# Shaping a nanobody against a PemK-like protein

The site on this bacterial PemK-like protein posed a mixed chemical problem. Acidic side chains and exposed backbone needed hydrogen-bond partners, while neighbouring nonpolar groups on loops, strands and a helix offered surface to bury. A binder had to cover the nonpolar parts without stranding the polar ones away from water.

Target sequence: MGTSTGIALSSGLCPGGVVLLPFPFSDLSETKLRPALLIAETGRGDWICCQITSQPYADPQAVEIDDNHFAKGSLRRISYVRPGKLFTANRSLFRRSLGLISANALESIRKALIAIISSPAASA

Starting nanobody (VHH): QVQLVETGGGLVQPGGSLRLSCTASGFTFSENSMNWVRQAPGKGLEWLSGISGKKGYTYYADSVKGRFTISRDNAKNTLYLQMNSLQPDDTAVYFCAKRKPLAYTTSRNPWSAYYWGQGTQVTVSS

Structure prediction before any mutation:
């Protein structure tokens, strides 16, 4: 375990952390970084993440976060966590930590994720 | 216990201006994002604008950007919408809306996650 001043292993990488990473889907430029919410580590530096967007009307299932939902840091805008836009990313892709959402906010988002994943399958 | 009361609607001529107010109670206003939404006759709900809590970051739908200005007075627990250059297509019932606490809804309707006021009618007609 590194110190608080250690390389890349700072306390900023935990569930509820908000990180910037290059998004591989809509913009492949390394100069175009997008925020994502860290949900859970799955080993070997891999993290389950949710996409964050600034587009309020694009996703009916989005969970709104603003400056009051951050325990540390801020996105400096009303933002929307998209529990339906799950992806896995390795910590080597993370460029910066922007902050940490509160435990209550993380719990609400995890519940939204579980509800989506647990939705009944189509009739067989 | 959340209460949102919109006022300031009325009849206005094309090109005119109107300022809507929304008074809020039952929650800590300054810590919550607020929104304006409208419903035109025979149409669905349209999100217009939002403003974050303490920092006051603002967002607008393309249809109203440049004409409408959202603002808030946290000391008075009041949300405002300044509407300029009004046209007949802006005729609608205007609602202020507050997102419910961070909780997942099973509804596919994004608006089920909001508390609503009763609305105020805006009519733009010559």
């Amino acid at each position: 375990m590194g110190t608080s001043t250690g390389i890349a292993l700072s306390s900023g990488l935990c569930p509820g952390g908000v990180v910037l990473l290059p998004f591989p889907f809509s913009d492949l430029s390394e100069t175009k970084l997008r925020p994502a919410l860290l949900i859970a580590e799955t080993g070997r530096g891999d993290w389950i993440c949710c996409q964050i967007t600034s587009q309020p009307y694009a996703d009916p299932q989005a969970v709104e976060i603003d400056d009051n939902h951050f325990a540390k840091g801020s996105l400096r805008r009303i933002s929307y966590v998209r529990p339906g836009k799950l992806f896995t990313a390795n910590r080597s892709l993370f460029r910066r930590s922007l902050g940490l959402i509160s435990a209550n906010a993380l719990e609400s988002i995890r519940k939204a994720l579980i509800a989506i994943i647990s939705s009944p399958a189509a009739s067989a | 216990q959340v209460q949102l009361v919109e006022t300031g609607g009325g009849l206005v001529q094309p090109g005119g201006s109107l300022r809507l107010s929304c008074t809020a109670s039952g929650f800590t206003f300054s810590e919550n994002s607020m929104n304006w939404v409208r419903q035109a006759p025979g149409k669905g709900l349209e999100w217009l604008s939002g403003i974050s809590g303490k920092k006051g970051y603002t967002y607008y739908a393309d249809s109203v950007k440049g004409r409408f200005t959202i603002s808030r007075d946290n000391a008075k627990n009041t949300l405002y919408l300044q509407m300029n250059s009004l046209q007949p297509d802006d005729t609608a019932v205007y609602f202020c809306a507050k997102r419910k606490p961070l909780a997942y809804t099973t509804s596919r309707n994004p608006w089920s996650a909001y508390y609503w006021g009763q609305g105020t009618q805006v009519t733009v007609s010559s």

All structures were modelled, and every verdict on binding is a prediction drawn from them, not a measurement. Numbering runs sequentially along each chain, without an antibody scheme. Mutations were always made in the binder, starting from the best design so far, called the reference.

## 1. Ser52Thr, Arg99Glu, Pro110Gly

Combining Ser52Thr, Arg99Glu and Pro110Gly gave a poorer predicted binder than the starting reference. The original residues had met target Ile78, the Ala62 backbone and Pro60, respectively. No reliable pose emerged. Reversing a charge near target Glu64 may have caused repulsion, but that change was not isolated.

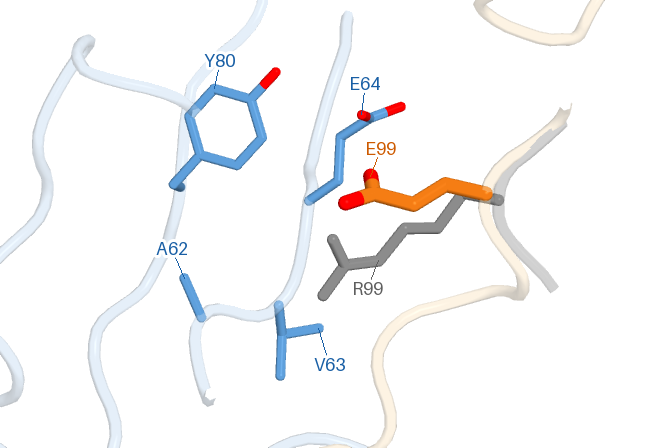
Arg99Glu overlaid on the earlier pose, with the old side chain gray, the new one orange, and target Ala62, Val63, Glu64 and Tyr80 blue. In every panel, a dashed line is a polar contact in that particular model; a bond that most other predictions lack is treated as absent in the text.

## 2. Arg99Tyr, Ala103Pro, Arg108Pro

Arg99Tyr, Ala103Pro and Arg108Pro, all in CDR3, left predicted binding about the same. Tyrosine kept the hydrogen bond to the target's Ala62 backbone and lay against Val63 and Glu64. Lost packing by binder Ser52 and Leu102 may have offset this. The reference stayed.

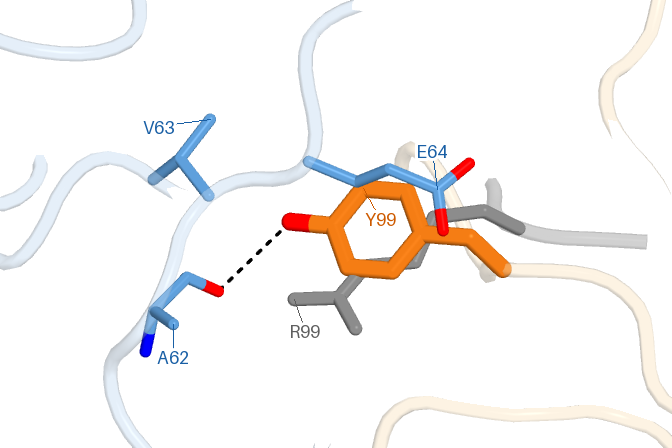
Arg99Tyr beside target Ala62, Val63 and Glu64.

## 3. Tyr57Pro, Leu102Asp, Tyr114Phe

Tyr57Pro, Leu102Asp and Tyr114Phe were expected to reduce affinity. Binder Tyr57 had rested on target Arg76 and Arg77, and binder Leu102 on target Val63, His69, Ala105 and Ser108. The new pose was uncertain, but removing a ring and charging a packing position were both plausible costs.

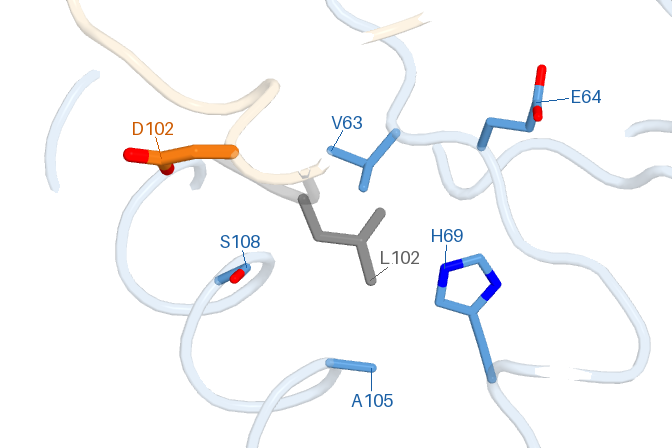
Leu102Asp overlaid on the earlier pose near target Val63, His69, Ala105 and Ser108.

## 4. Asn32Leu, Lys54Tyr

Pairing Asn32Leu in CDR1 with Lys54Tyr in CDR2 was predicted to weaken binding. Both original residues had only grazed the target around Asn68, and the variant could not be placed reliably, so contacts offered no explanation.

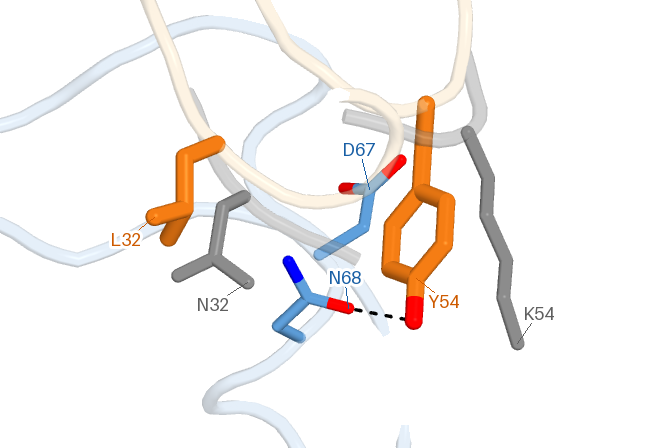
Lys54Tyr and Asn32Leu near target Asp67 and Asn68.

## 5. Glu31Tyr, Ser33Gln, Ala103Arg

With Glu31Tyr, Ser33Gln and Ala103Arg, the nanobody became a poorer predicted binder. In CDR1, the Glu31 backbone had hydrogen-bonded to target Asn68, and the small Ser33 to target Glu64 and Asp66. Larger side chains may have crowded this arrangement, though no dependable pose showed it.

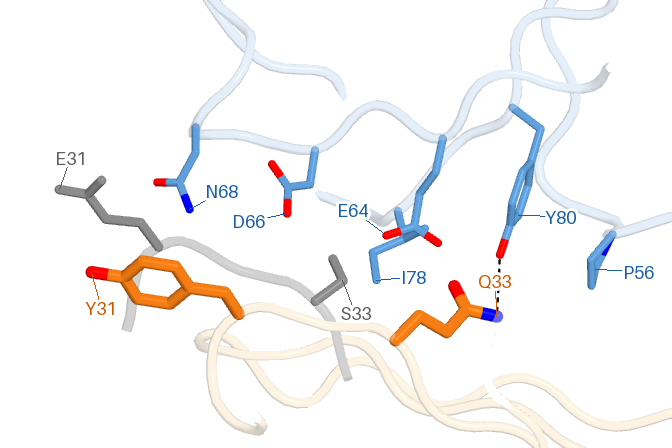
Ser33Gln and Glu31Tyr with target Glu64, Asp66, Asn68 and Ile78.

## 6. Lys54Tyr

Lys54Tyr alone made little difference to predicted affinity and was not kept. Like lysine, tyrosine merely brushed target Asn68. This suggested that the loss in design 4 involved Asn32Leu, alone or in combination.

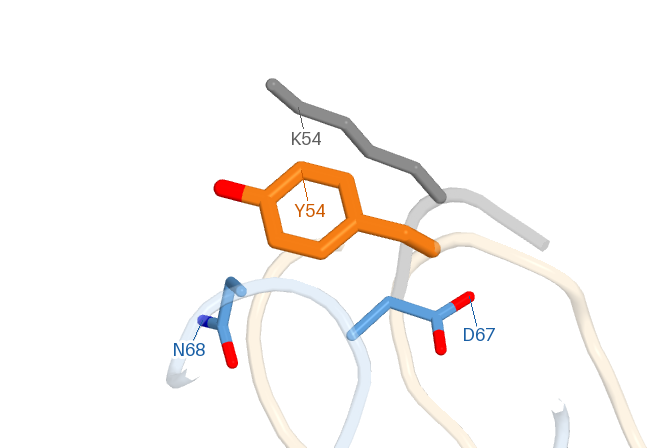
Lys54Tyr beside target Asp67 and Asn68.

## 7. Arg99Leu, Leu102Pro

Together, Arg99Leu and Leu102Pro were predicted to weaken binding. A leucine side chain cannot hydrogen-bond to target Ala62, and proline constrains a backbone that had bonded to target Ser108. Either could have mattered, as the binding geometry remained unresolved.

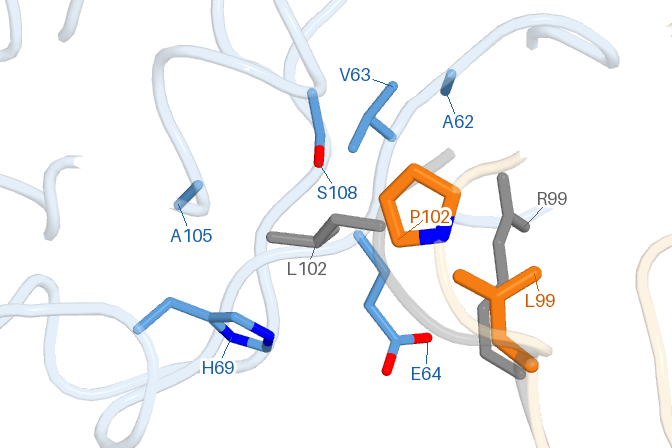
Leu102Pro and Arg99Leu overlaid on the earlier pose near target Ala62, Val63 and Ser108.

## 8. Ser33Ala, Arg99Phe

Reduced affinity was expected from Ser33Ala with Arg99Phe. The pair removed hydrogen-bond partners for target Glu64, Asp66 and the Ala62 backbone. That was a plausible cause, although no trustworthy pose was available to support it.

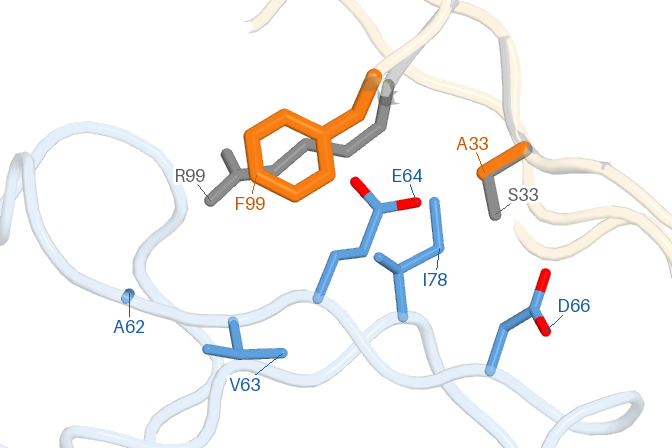
Arg99Phe and Ser33Ala overlaid on the earlier pose near target Ala62, Glu64 and Asp66.

## 9. Tyr57Phe, Tyr114Trp

Tyr57Phe and Tyr114Trp produced a better predicted binder, which became the reference. Without its hydroxyl, the CDR2 ring kept target Arg76 and exchanged Arg77 for Asp67, while the CDR3 tryptophan just reached target Tyr80. Binder Ser52 and the Lys54 backbone gained hydrogen bonds to target Asp67. A better-seated CDR2 may explain the gain, but neither mutation was tested alone.

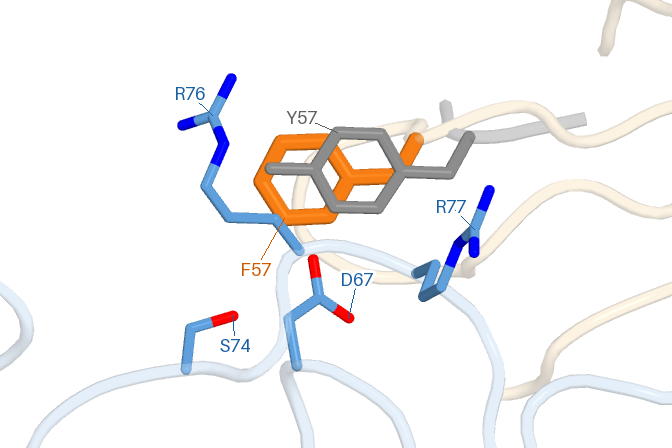
Tyr57Phe among target Asp67, Ser74, Arg76 and Arg77.

## 10. Arg108Ser

Arg108Ser in CDR3 was expected to enhance affinity and was carried forward. Arginine had held no lasting contact, and serine only skimmed target Pro60, so the benefit was probably indirect. The backbones of binder Ser33 and Leu102 gained hydrogen bonds to target Asp66 and Glu64, respectively, although binder Arg99 lost one to target Asp59.

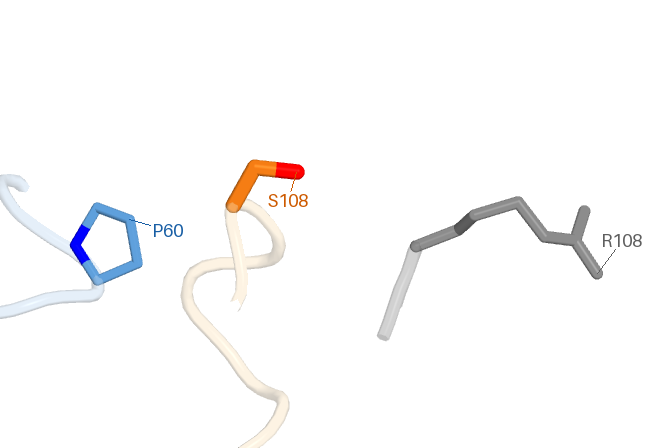
Arg108Ser near target Pro60, with the old binder overlaid on the new pose.

## 11. Lys55Tyr

Lys55Tyr made a far poorer predicted binder. The CDR2 lysine had lain against target Asp67 and bonded to it through its backbone, whereas tyrosine found no stable contact. Binder Lys54 and Phe57 also lost packing, suggesting a wider disturbance of the loop in this setting.

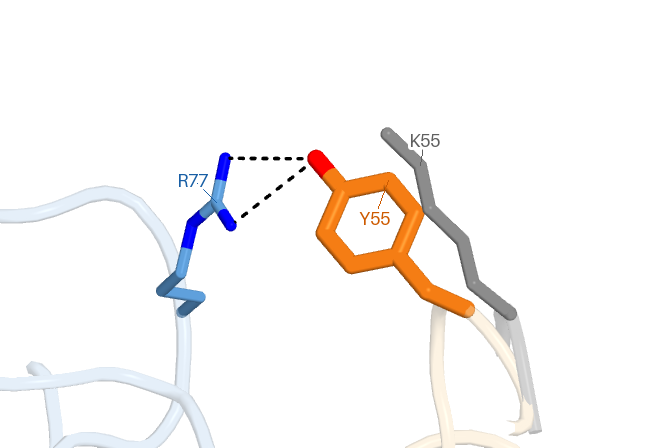
Lys55Tyr near target Arg77, with the old binder overlaid on the new pose.

## 12. Gly53Asn, Ser107Thr

Gly53Asn with Ser107Thr was predicted to weaken binding greatly. Target Asp66 lost hydrogen bonds from both the binder's position 53 backbone and Ser33, while position 107 gave up only a faint touch on target Pro60. Glycine's conformational freedom may have mattered to CDR2, though the mutations were not separated.

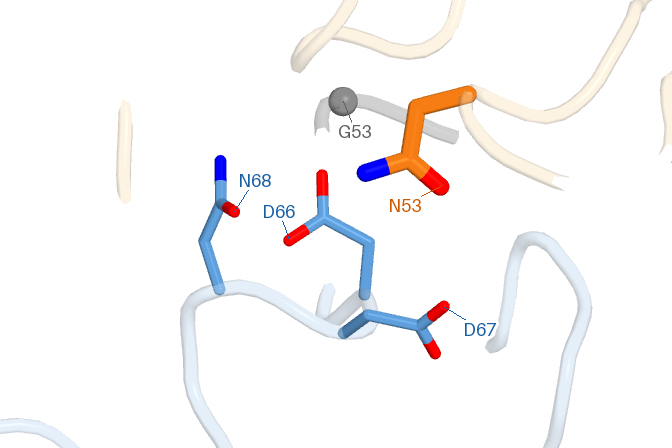
Gly53Asn beside target Asp66, Asp67 and Asn68.

## 13. Asn35Arg

Asn35Arg in CDR1 was expected to reduce affinity sharply. Asparagine had scarcely reached target Ile78. Arginine packed there, formed a salt bridge with target Glu64 and hydrogen-bonded to Tyr80. However, binder Ser33 lost a bond to target Asp66, and binder Trp47 and Phe57 lost packing. Accommodating arginine among these neighbours apparently cost more than it returned.

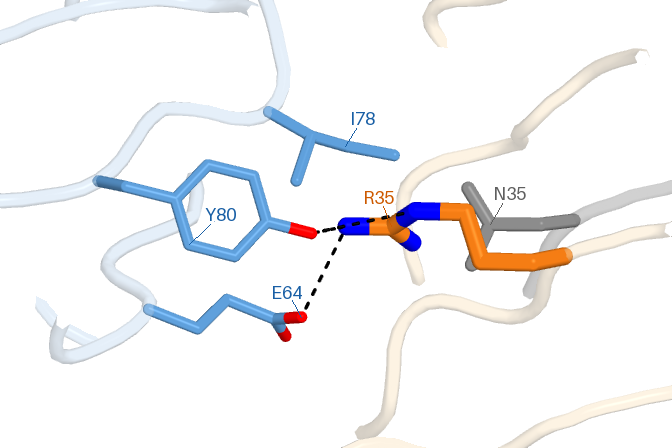
Asn35Arg with target Glu64, Ile78 and Tyr80.

## 14. Ser33Ala, Asn35Arg, Leu102Phe

Ser33Ala, Asn35Arg and Leu102Phe were predicted to strengthen binding, and this design became the reference. Position 102 left target Glu64, His69, Ala105 and Ser108 for a largely nonpolar patch of Gln61, Val63, Ala112, Ala115 and Ile116, well suited to a phenyl ring. Binder Arg35 engaged target Ile78 and Tyr80, while binder Ala33 stayed on Ile78 but gave up the bonds to target Asp66. The smaller alanine or the relocated CDR3 contact may have let arginine fit.

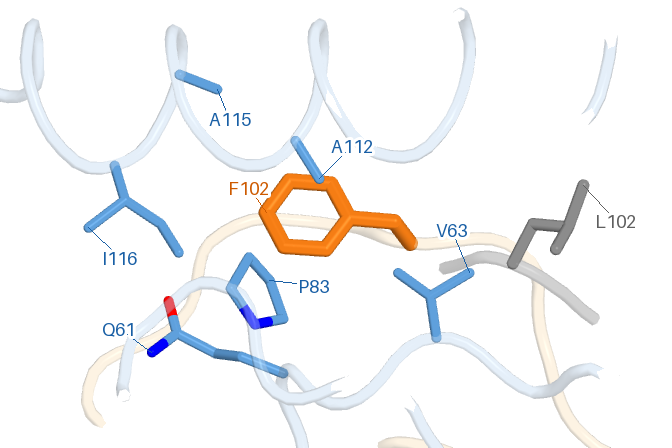
Leu102Phe near target Val63, Ala112, Ala115 and Ile116, with the old binder overlaid on the new pose.

## 15. Ile51Val, Lys55Tyr

Ile51Val and Lys55Tyr left expected affinity essentially unchanged and were not adopted. Position 51 remained marginal to target Ile78. Unlike in design 11, tyrosine preserved both the packing and the backbone bond to target Asp67, suggesting that these contacts mattered more than lysine itself.

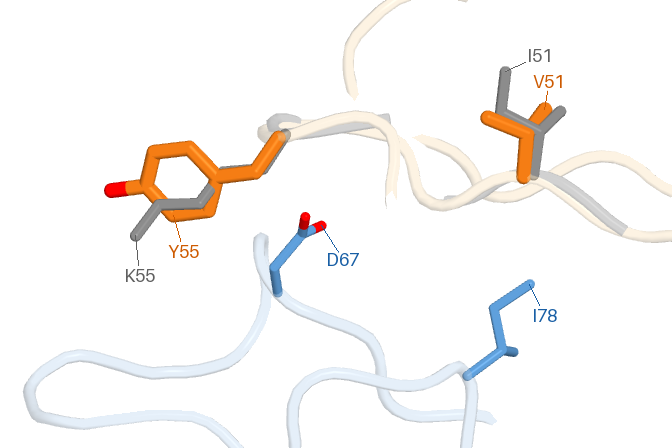
Lys55Tyr and Ile51Val with target Asp67 and Ile78.

## 16. Thr105Val, Ser107Val, Ala113Phe

The CDR3 mutations Thr105Val, Ser107Val and Ala113Phe yielded a much poorer predicted binder. All three positions met target Pro60 as before, so greater hydrophobicity brought no new partners. Binder Trp114 lost its packing against target Tyr80, but the contacts did not fully explain so large a drop.

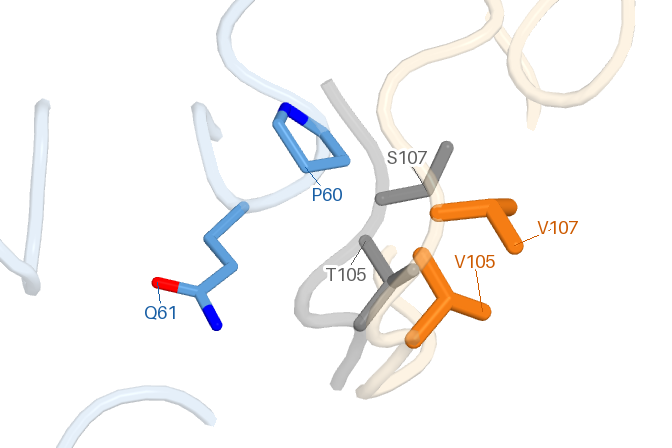
Thr105Val and Ser107Val near target Pro60 and Gln61.

## 17. Arg35Asn

The reversion Arg35Asn was predicted to weaken binding. The shorter asparagine hardly reached target Ile78 and Tyr80 and lost the hydrogen bond to the latter. Arginine thus appeared useful alongside binder Ala33 and Phe102, despite its cost in design 13.

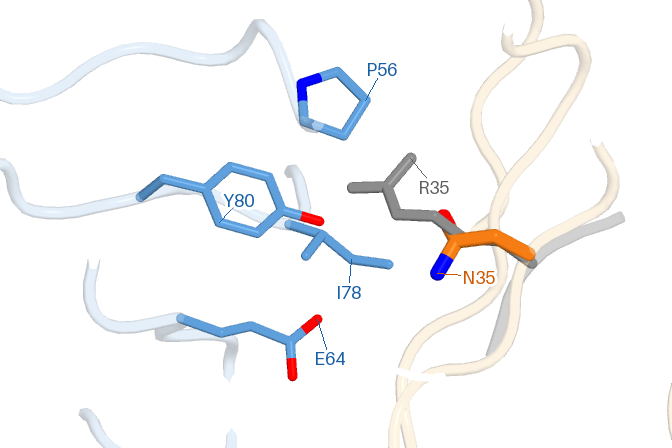
Arg35Asn with target Pro56, Glu64, Ile78 and Tyr80.

## 18. Ala103Pro

Ala103Pro was expected to reduce affinity. Alanine had only brushed target Gln61, and proline made no persistent contact. Yet the flanking binder residues Phe102 and Tyr104 both lost target Ile116, and the tyrosine also lost target Ser119. Proline probably reshaped the backbone presenting these rings, a cost not evident in design 2's different sequence.

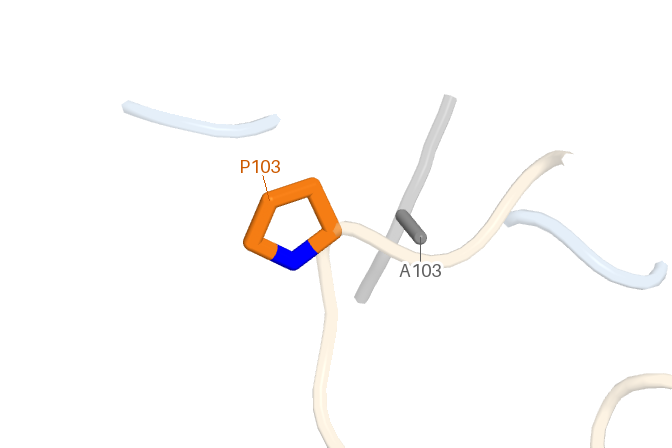
Ala103Pro, with no target residue close enough to be drawn.

## The resulting nanobody

Design 14 was the best overall and a far better predicted binder than the start, with a moderately confident modelled interface. It carried Ser33Ala, Asn35Arg, Tyr57Phe, Leu102Phe, Arg108Ser and Tyr114Trp.

Final sequence: QVQLVETGGGLVQPGGSLRLSCTASGFTFSENAMRWVRQAPGKGLEWLSGISGKKGFTYYADSVKGRFTISRDNAKNTLYLQMNSLQPDDTAVYFCAKRKPFAYTTSSNPWSAWYWGQGTQVTVSS

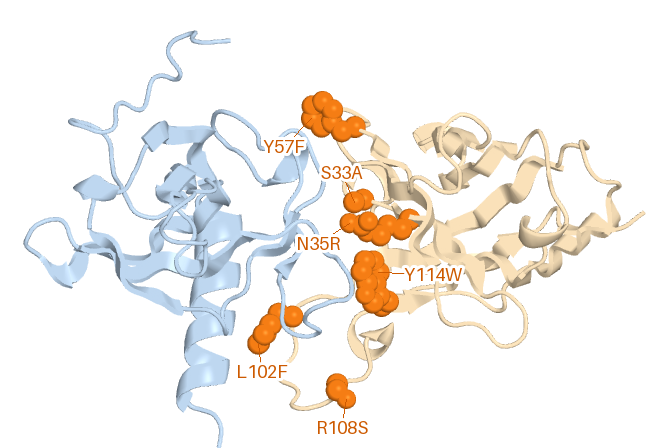
The final complex, with the target pale blue, the binder pale orange and the side chains that differ from the start as orange spheres.

## What this target wants from a binder

The predictions favored a CDR2 that hydrogen-bonded to target Asp66 and Asp67 through Ser52 and the backbone of residues 53 to 55, with glycine at 53 and phenylalanine at 57. In CDR3, they favored aromatic rings at 102 and 104 against the target helix around Ile116, a small serine at 108, and a side chain at 99 able to donate a hydrogen bond to the target's Ala62 backbone. Target Ile78 and Tyr80 were best covered by binder Ala33, Arg35 and Trp114, with arginine helping only in the company of Ala33 and Phe102.

The predictions disfavored proline between the CDR3 rings. Less certainly, because the mutations came in groups, they argued against acidic residues at 99 or 102, purely nonpolar ones at 99, and added hydrophobic bulk around target Pro60. Positions 35 and 55 responded differently as the binder changed, so mutations there are best judged together with their surroundings.